The target is a DUF4476 domain-containing protein from Hymenobacter sp. CRA2, or possibly a single domain of it. The binder is a 125-residue nanobody, numbered sequentially along its chain.

Target sequence: MRARSFDDQKVVLAKQALAETDINSEDLRRLLSGIDFDRGRLELAKFAYAHVADRHNFYRVYDVFTFDASVREMQQYIEQNRGA

Starting nanobody: EVQLLESGGGLVQPGGSLRLSCAASGRTFSIRTIGWFRQAPGKGREFVATIEWSSGSTYYGDSVKGRFTISRDNSKNTAYLQMNSLRAEDTAVYYCAAFSLRPGRSGPGGSEYYWGQGTQVTVSS

A model of the two together, with the target as the first chain:
Amino acid sequence: MRARSFDDQKVVLAKQALAETDINSEDLRRLLSGIDFDRGRLELAKFAYAHVADRHNFYRVYDVFTFDASVREMQQYIEQNRGA
Amino acid sequence: EVQLLESGGGLVQPGGSLRLSCAASGRTFSIRTIGWFRQAPGKGREFVATIEWSSGSTYYGDSVKGRFTISRDNSKNTAYLQMNSLRAEDTAVYYCAAFSLRPGRSGPGGSEYYWGQGTQVTVSS
Repeated sequence: MRARSFDDQKVVLAKQALAETDINSEDLRRLLSGIDFDRGRLELAKFAYAHVADRHNFYRVYDVFTFDASVREMQQYIEQNRGA
Repeated sequence: EVQLLESGGGLVQPGGSLRLSCAASGRTFSIRTIGWFRQAPGKGREFVATIEWSSGSTYYGDSVKGRFTISRDNSKNTAYLQMNSLRAEDTAVYYCAAFSLRPGRSGPGGSEYYWGQGTQVTVSS
């Protein structure tokens, strides 16, 4: 039987938890690896970025993404959110 | 590691009320969020409500705001969904869900997400 994806529901649950708490990069990587597809991984990773306590380690997150385009999208998001 | 048991579903008339319960067991220390989703026949799962376990902050889907209230009892590891002013369009299977975060675990991603088996709510005259 093929596994069902509940990525949308997982992202909703995780966002609610992370809205009120910080997370380190390794825990975020582990959390994202529990999401089945890069679309959901990207959505959650972008939301979580503001809550990452150790952003210098954020590069550890990139290996959860299946596609290089997803990594580039996340990198672009980070560049756009560094501010002036 | 976390198991969720829903109860309280049933048949109710329009305008009536029900209270759903979601009892969590197992490694409940690390639960951060409990929530409810619902699925009507032929439709996708719809977000209903969540509660952040430590702060008690609550969030609701637009279709249930003002009618449903989520709450928790940390001593019983149980979340409740009070559903008032029920309508026919509230008919669905209601699923309890939990998000658990265990800091510092290594290795392949474990399940941080847990689901109950669902409880039927039917609103009918």

The site is mostly helical. One stretch of the target runs from Q9 to E20, another from D27 to G34, and loop residues F6, T21, I23 and I35 complete the surface. Every structure and outcome here is computed, and none is measured in an assay. Each candidate is made from the working design, meaning the best so far, and compared with it.

The first candidate is G109W, in the nanobody's CDR3, where the glycine only grazes the target's R30 and S33. Predicted binding stays put, and the mutation is not kept. The tryptophan finds no lasting contact. The binder's E112 loses its salt bridge to target R30, among other small shifts, which suggests that the interface depends little on that charge pair.

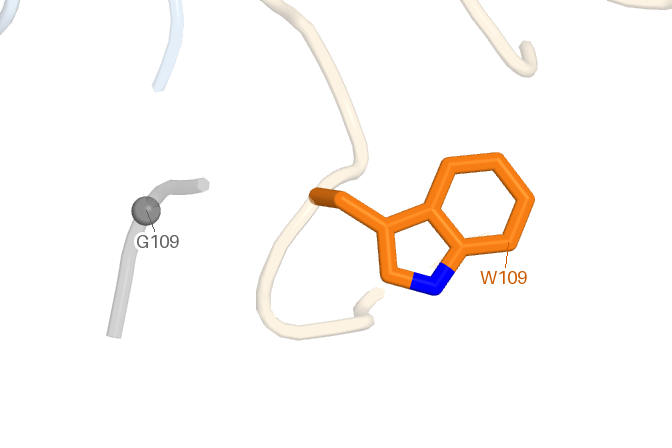
G109W, with the old binder laid onto the new pose and no target residue near enough to draw; close-ups show old side chains in gray, new ones in orange and target residues in blue. Each close-up shows one of several predicted models, with close polar atoms joined by dashes; the description keeps to bonds found in a majority of the models.

Y113D replaces a CDR3 tyrosine that lies against the target's K10 and L31. Given this mutation, the candidate is expected to fall far short of the working design in binding, and it is dropped. The model cannot place the nanobody reliably. Aspartate might seem a natural partner for lysine, but it removes a broad ring and puts a charge beside a leucine, which is probably a poor trade.

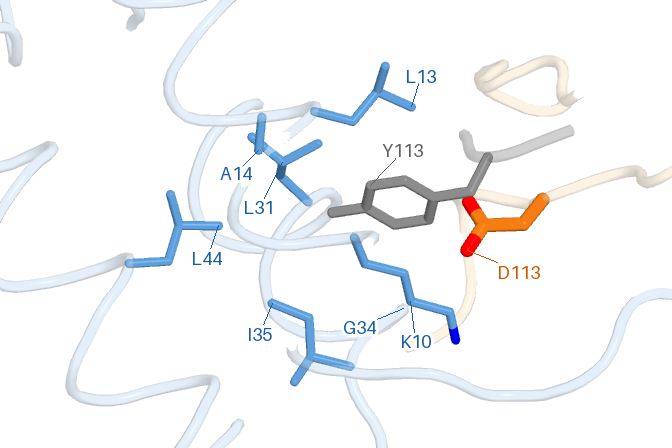
Y113D among target residues K10, L13, A14, L31, G34, I35 and L44.

E52S changes a CDR2 glutamate that presses against the target's E20, acid beside acid. According to the prediction, it makes the binder better at holding the target, and it enters the working design. The serine hydrogen-bonds to E20. The likely benefit is twofold: repulsion between like charges disappears, and a small hydrogen-bond donor takes its place.

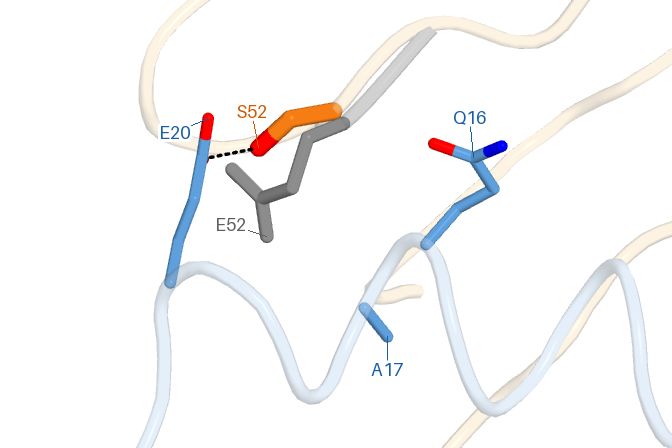
E52S with the target's Q16, A17 and E20.

In CDR1, T33V alters a threonine resting on the target's Q16. Modelled binding goes up, so the working design becomes T33V/E52S. The valine keeps the Q16 contact and adds A17, although the binder's S57 loses a hydrogen bond to target E20. Valine has nearly the shape of threonine, with a methyl in place of the hydroxyl, and that probably suits the nonpolar surface of A17.

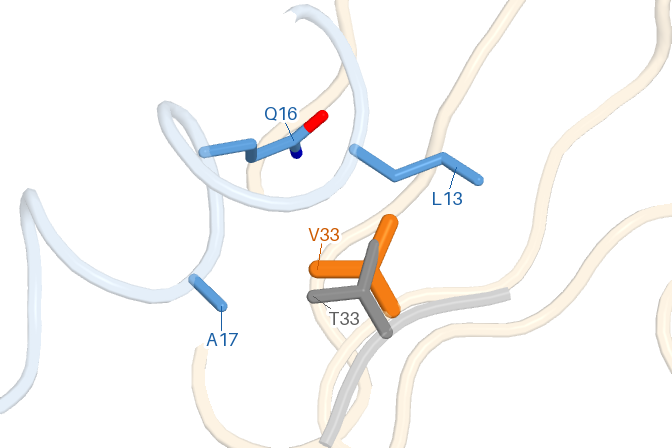
T33V with the target's L13, Q16 and A17.

F99P acts on a CDR3 phenylalanine that covers the target's L13, A14, A17 and L31. The candidate is expected to bind far more weakly than the working design and is set aside. Proline reaches only L13. The binder's E112 and Y113 pick up contacts, while its T50 and S57 lose hydrogen bonds to target Q16. The phenyl ring apparently bridges the two helical stretches, a span too wide for proline, which may also distort the backbone.

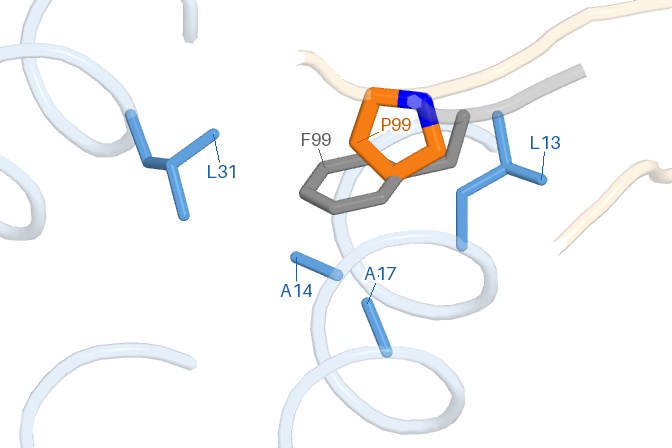
F99P with the target's L13, A14, A17 and L31.

Y113A shortens the tyrosine on the target's K10 and L31 to a methyl group. The prediction makes the binder much worse at holding the target, so the tyrosine stays. Alanine merely brushes K10 and L13, and neighbouring binder residue E112 loses its contacts with target R30 and L31. Since alanine brings no charge, losing the ring seems enough to do serious damage.

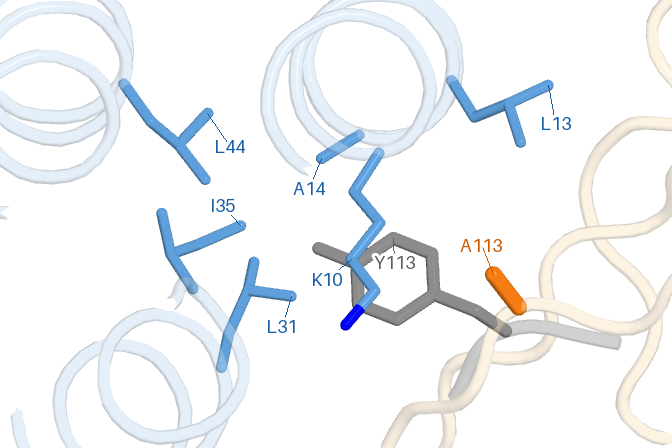
Y113A among target residues K10, L13, A14, L31, I35 and L44.

V33R puts arginine in place of the CDR1 valine that touches the target's Q16 and A17. Predicted binding drops sharply, and the valine is retained. No dependable binding pose emerges. The target's E20 is close enough to make a positive charge look attractive, but a spot that accommodates threonine and favors valine is probably too tight and too nonpolar for arginine.

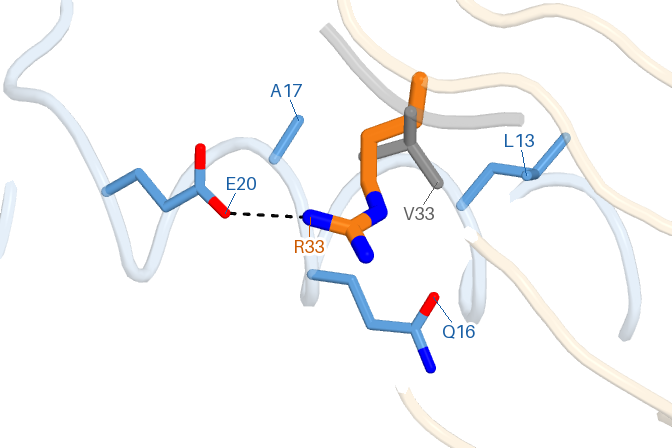
V33R with the target's L13, Q16, A17 and E20.

S55V replaces a CDR2 serine that hydrogen-bonds to the target's E20. With it, the candidate is expected to bind less well than the working design, and it is not adopted. Valine rests against E20 but cannot donate a hydrogen bond from its side chain. The binder's S57 regains its own bond to E20, evidently without making up the difference. A nonpolar group against a carboxylate is the likely cost.

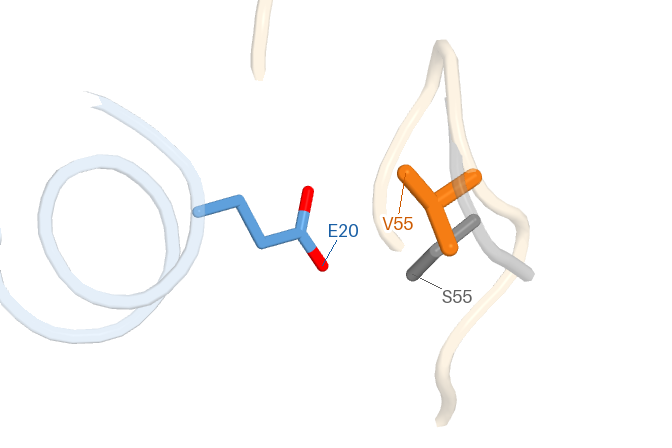
S55V beside the target's E20.

G107P changes a CDR3 glycine that only skims the target's R30. The model has the binder holding the target less well, and the glycine stays. Proline makes no stable contact. Backbone hydrogen bonds from binder R105 to target R30 and from binder G109 to target S33 disappear, as does the contact of binder W115 with target F6. The effect is probably indirect, with proline restricting a loop shape that glycine allows.

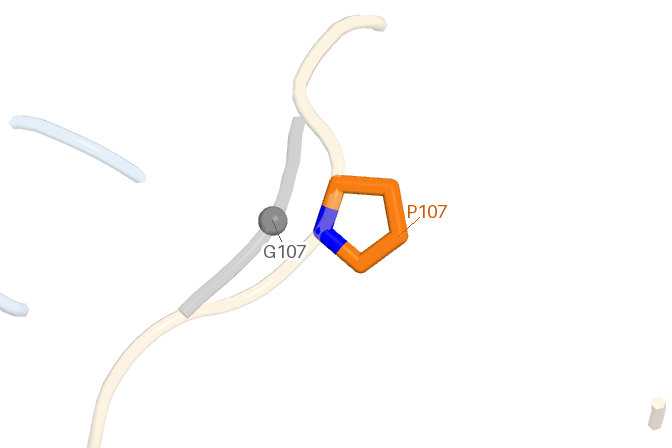
G107P, with no target residue near enough to draw.

S57T adds a methyl group to a CDR2 serine whose backbone hydrogen-bonds to the target's Q16. Computed binding is about the same, and the working design is unchanged. Threonine keeps the backbone bond and adds a hydrogen bond to E20. With the binder's S52 and S55 already serving that carboxylate, another donor may have little to offer.

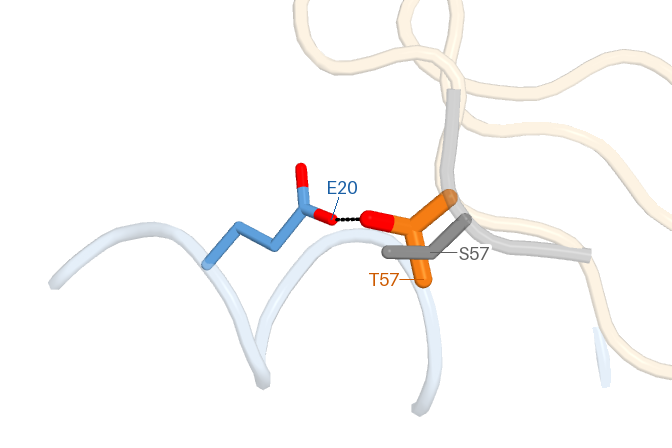
S57T beside the target's E20.

Y113W exchanges the tyrosine on the target's K10 and L31 for tryptophan. This candidate is expected to surpass the working design in binding, and the working design becomes T33V/E52S/Y113W. The tryptophan retains both contacts, extends to L13 and G34, and hydrogen-bonds to the backbone of K10. The binder's W115 gives up its contact with L13. The larger ring probably fills the space between the helices more completely, while its NH supplies a polar anchor.

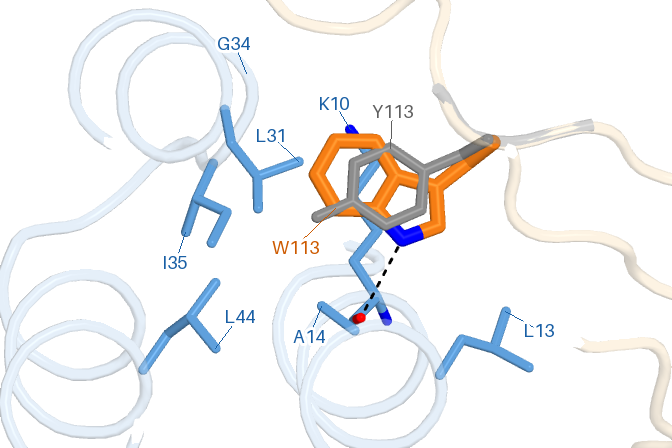
Y113W among target residues K10, L13, A14, L31, G34, I35 and L44.

Y59F removes the hydroxyl from a CDR2 tyrosine in faint contact with the target's Q16. By the prediction, the binder is no better or worse at holding the target, and the mutation is left out. Phenylalanine settles more closely against Q16. The hydroxyl seems dispensable, and the closer packing appears too peripheral to matter.

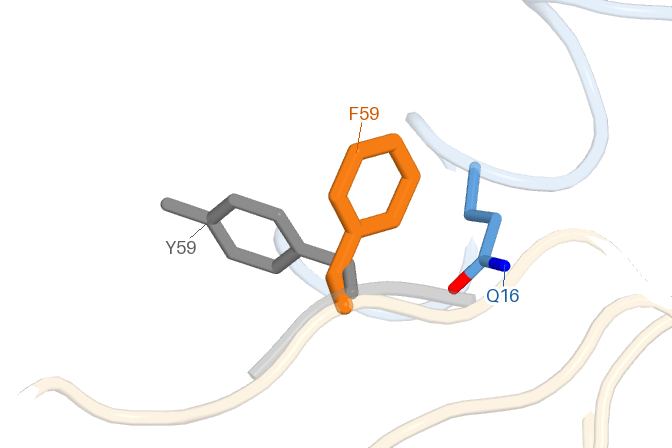
Y59F beside the target's Q16.

R102Y swaps out a CDR3 arginine whose backbone hydrogen-bonds to the target's R30. Predicted binding holds level, so the arginine remains. The tyrosine only grazes D27, and the bond to R30 is gone, along with a backbone hydrogen bond between binder R45 and target Q9. Neither side chain appears to contribute much at this position.

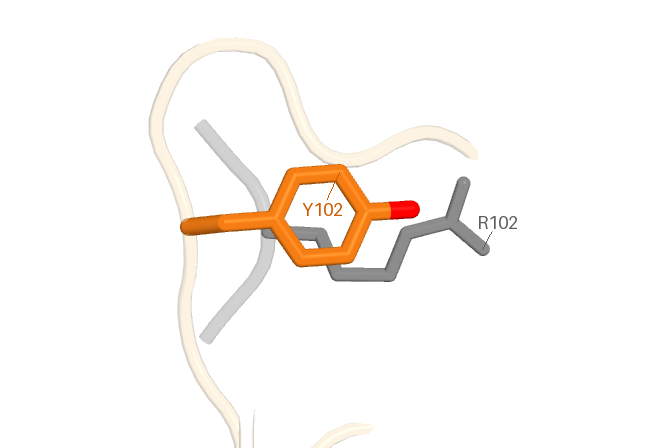
R102Y, with no target residue near enough to draw.

W113R replaces the tryptophan that spans the target's K10, L13, L31 and G34 and bonds to the K10 backbone. The candidate is expected to trail the working design by a wide margin in binding, and it is discarded. Its placement on the target is uncertain. Arginine is large and can donate hydrogen bonds, but it brings a positive charge close to K10 and the leucines. Taken with aspartate, alanine and tyrosine, this points to a need for a broad, uncharged aromatic ring.

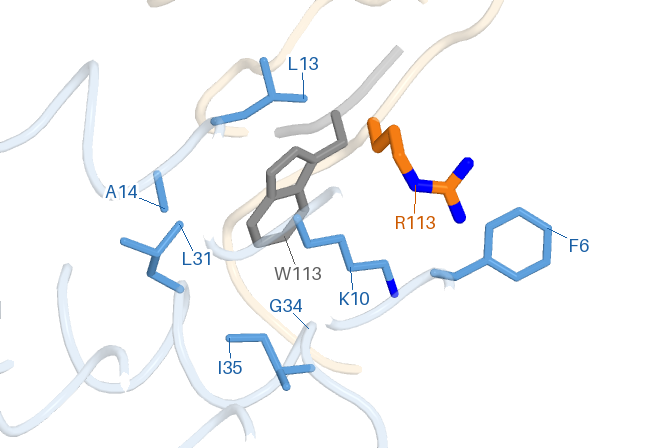
W113R among target residues F6, K10, L13, A14, L31, G34 and I35.

F99Q substitutes glutamine for the phenylalanine over the target's L13, A14, A17 and L31. According to the prediction, the binder becomes much worse at holding the target, and the phenylalanine stays. The model settles on no trustworthy pose. Glutamine lacks proline's backbone constraint, yet both fare badly, so the common cause is probably the loss of a large nonpolar ring from a patch of leucines and alanines.

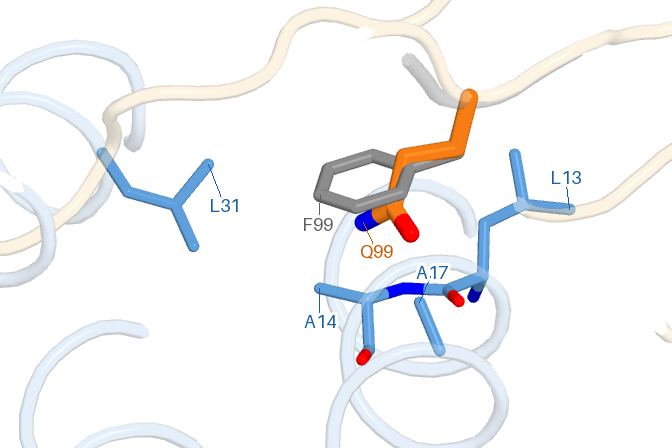
F99Q, with the variant laid onto the earlier design's pose, beside the target's L13, A14, A17 and L31.

P103S changes a CDR3 proline that lightly touches the target's D27. Modelled binding shows no clear change, and the mutation is not carried forward. Serine hydrogen-bonds to D27, and the binder's W115 regains contact with target L13. The new bond may simply replace one with water, or be offset by a looser loop; the contacts do not settle which.

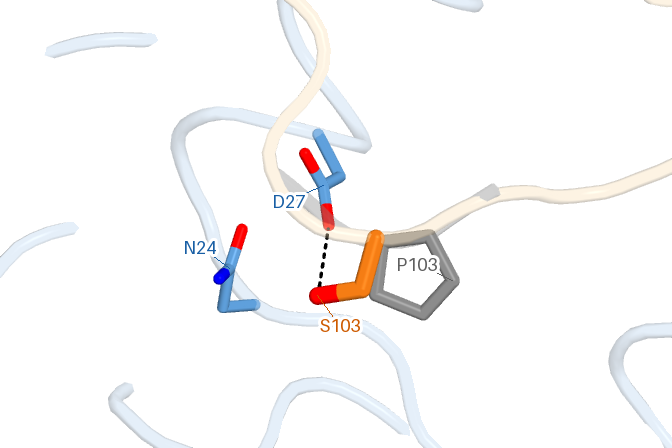
P103S with the target's N24 and D27.

E112S trims a CDR3 glutamate that, in the current working design, lies against the target's L31. The candidate is expected to match the working design in binding, and the glutamate is kept. Serine hardly reaches L31. The backbone hydrogen bond to target R30 from binder R105 gives way to one from G104, and binder G109 loses its bond to target S33. These loop bonds seem individually expendable, so their loss alone may not explain the G107P result.

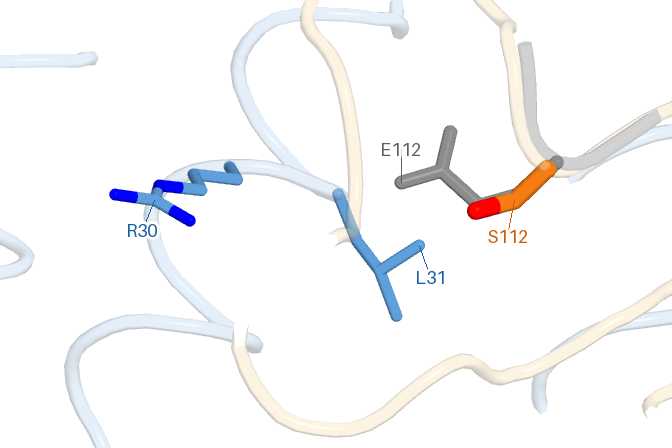
E112S with the target's R30 and L31.

G109K places lysine at the CDR3 glycine whose backbone now hydrogen-bonds to the target's S33. The prediction leaves the binder's hold on the target about where it was, and the mutation is not taken up. Lysine lies against S33 in place of the hydrogen bond. The binder's W115 gains contact with target K10, while its R45 loses the backbone bond to target Q9. As tryptophan is also tolerated here, the position probably faces mostly toward solvent.

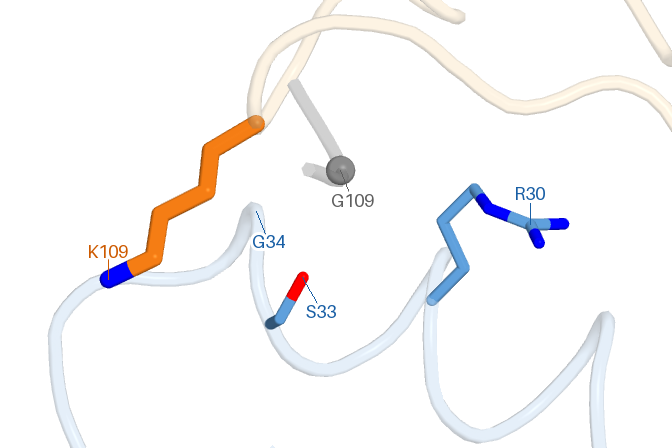
G109K with the target's R30, S33 and G34.

The best design overall is T33V/E52S/Y113W. It is predicted to bind far better than the starting nanobody, and its interface is modelled with confidence.

Final sequence: EVQLLESGGGLVQPGGSLRLSCAASGRTFSIRVIGWFRQAPGKGREFVATISWSSGSTYYGDSVKGRFTISRDNSKNTAYLQMNSLRAEDTAVYYCAAFSLRPGRSGPGGSEWYWGQGTQVTVSS

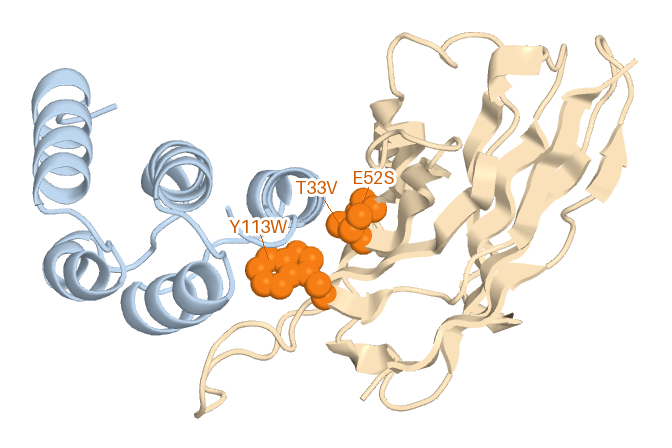
The whole final complex, with the target in pale blue, the binder in pale orange and the side chains changed by T33V/E52S/Y113W as orange spheres.

The predictions favor a binder that covers the target's nonpolar patch around L13, A14, A17 and L31 with aromatic rings. Binder position 99 does best with phenylalanine, well ahead of proline or glutamine. Position 113 prefers tryptophan to tyrosine, reaching across to target K10 and G34, and tolerates neither alanine nor the charges tried. At position 33, a compact nonpolar valine suits target Q16 and A17, whereas arginine is strongly disfavored. Framework residues F37, R45, F47 and W115 cover the target's F6, Q9, V12 and L13, though no candidate tests their contribution.

Around the target's E20, the predictions favor small hydrogen-bond donors, with serine at binder positions 52 and 55. An acid at 52 or a nonpolar group at 55 is best avoided, as is proline at 107 in CDR3. The substitutions tried at binder positions 57, 59, 102, 103, 109 and 112 make little predicted difference, even when they add a contact. What counts most is filling the nonpolar center and giving E20 compatible partners.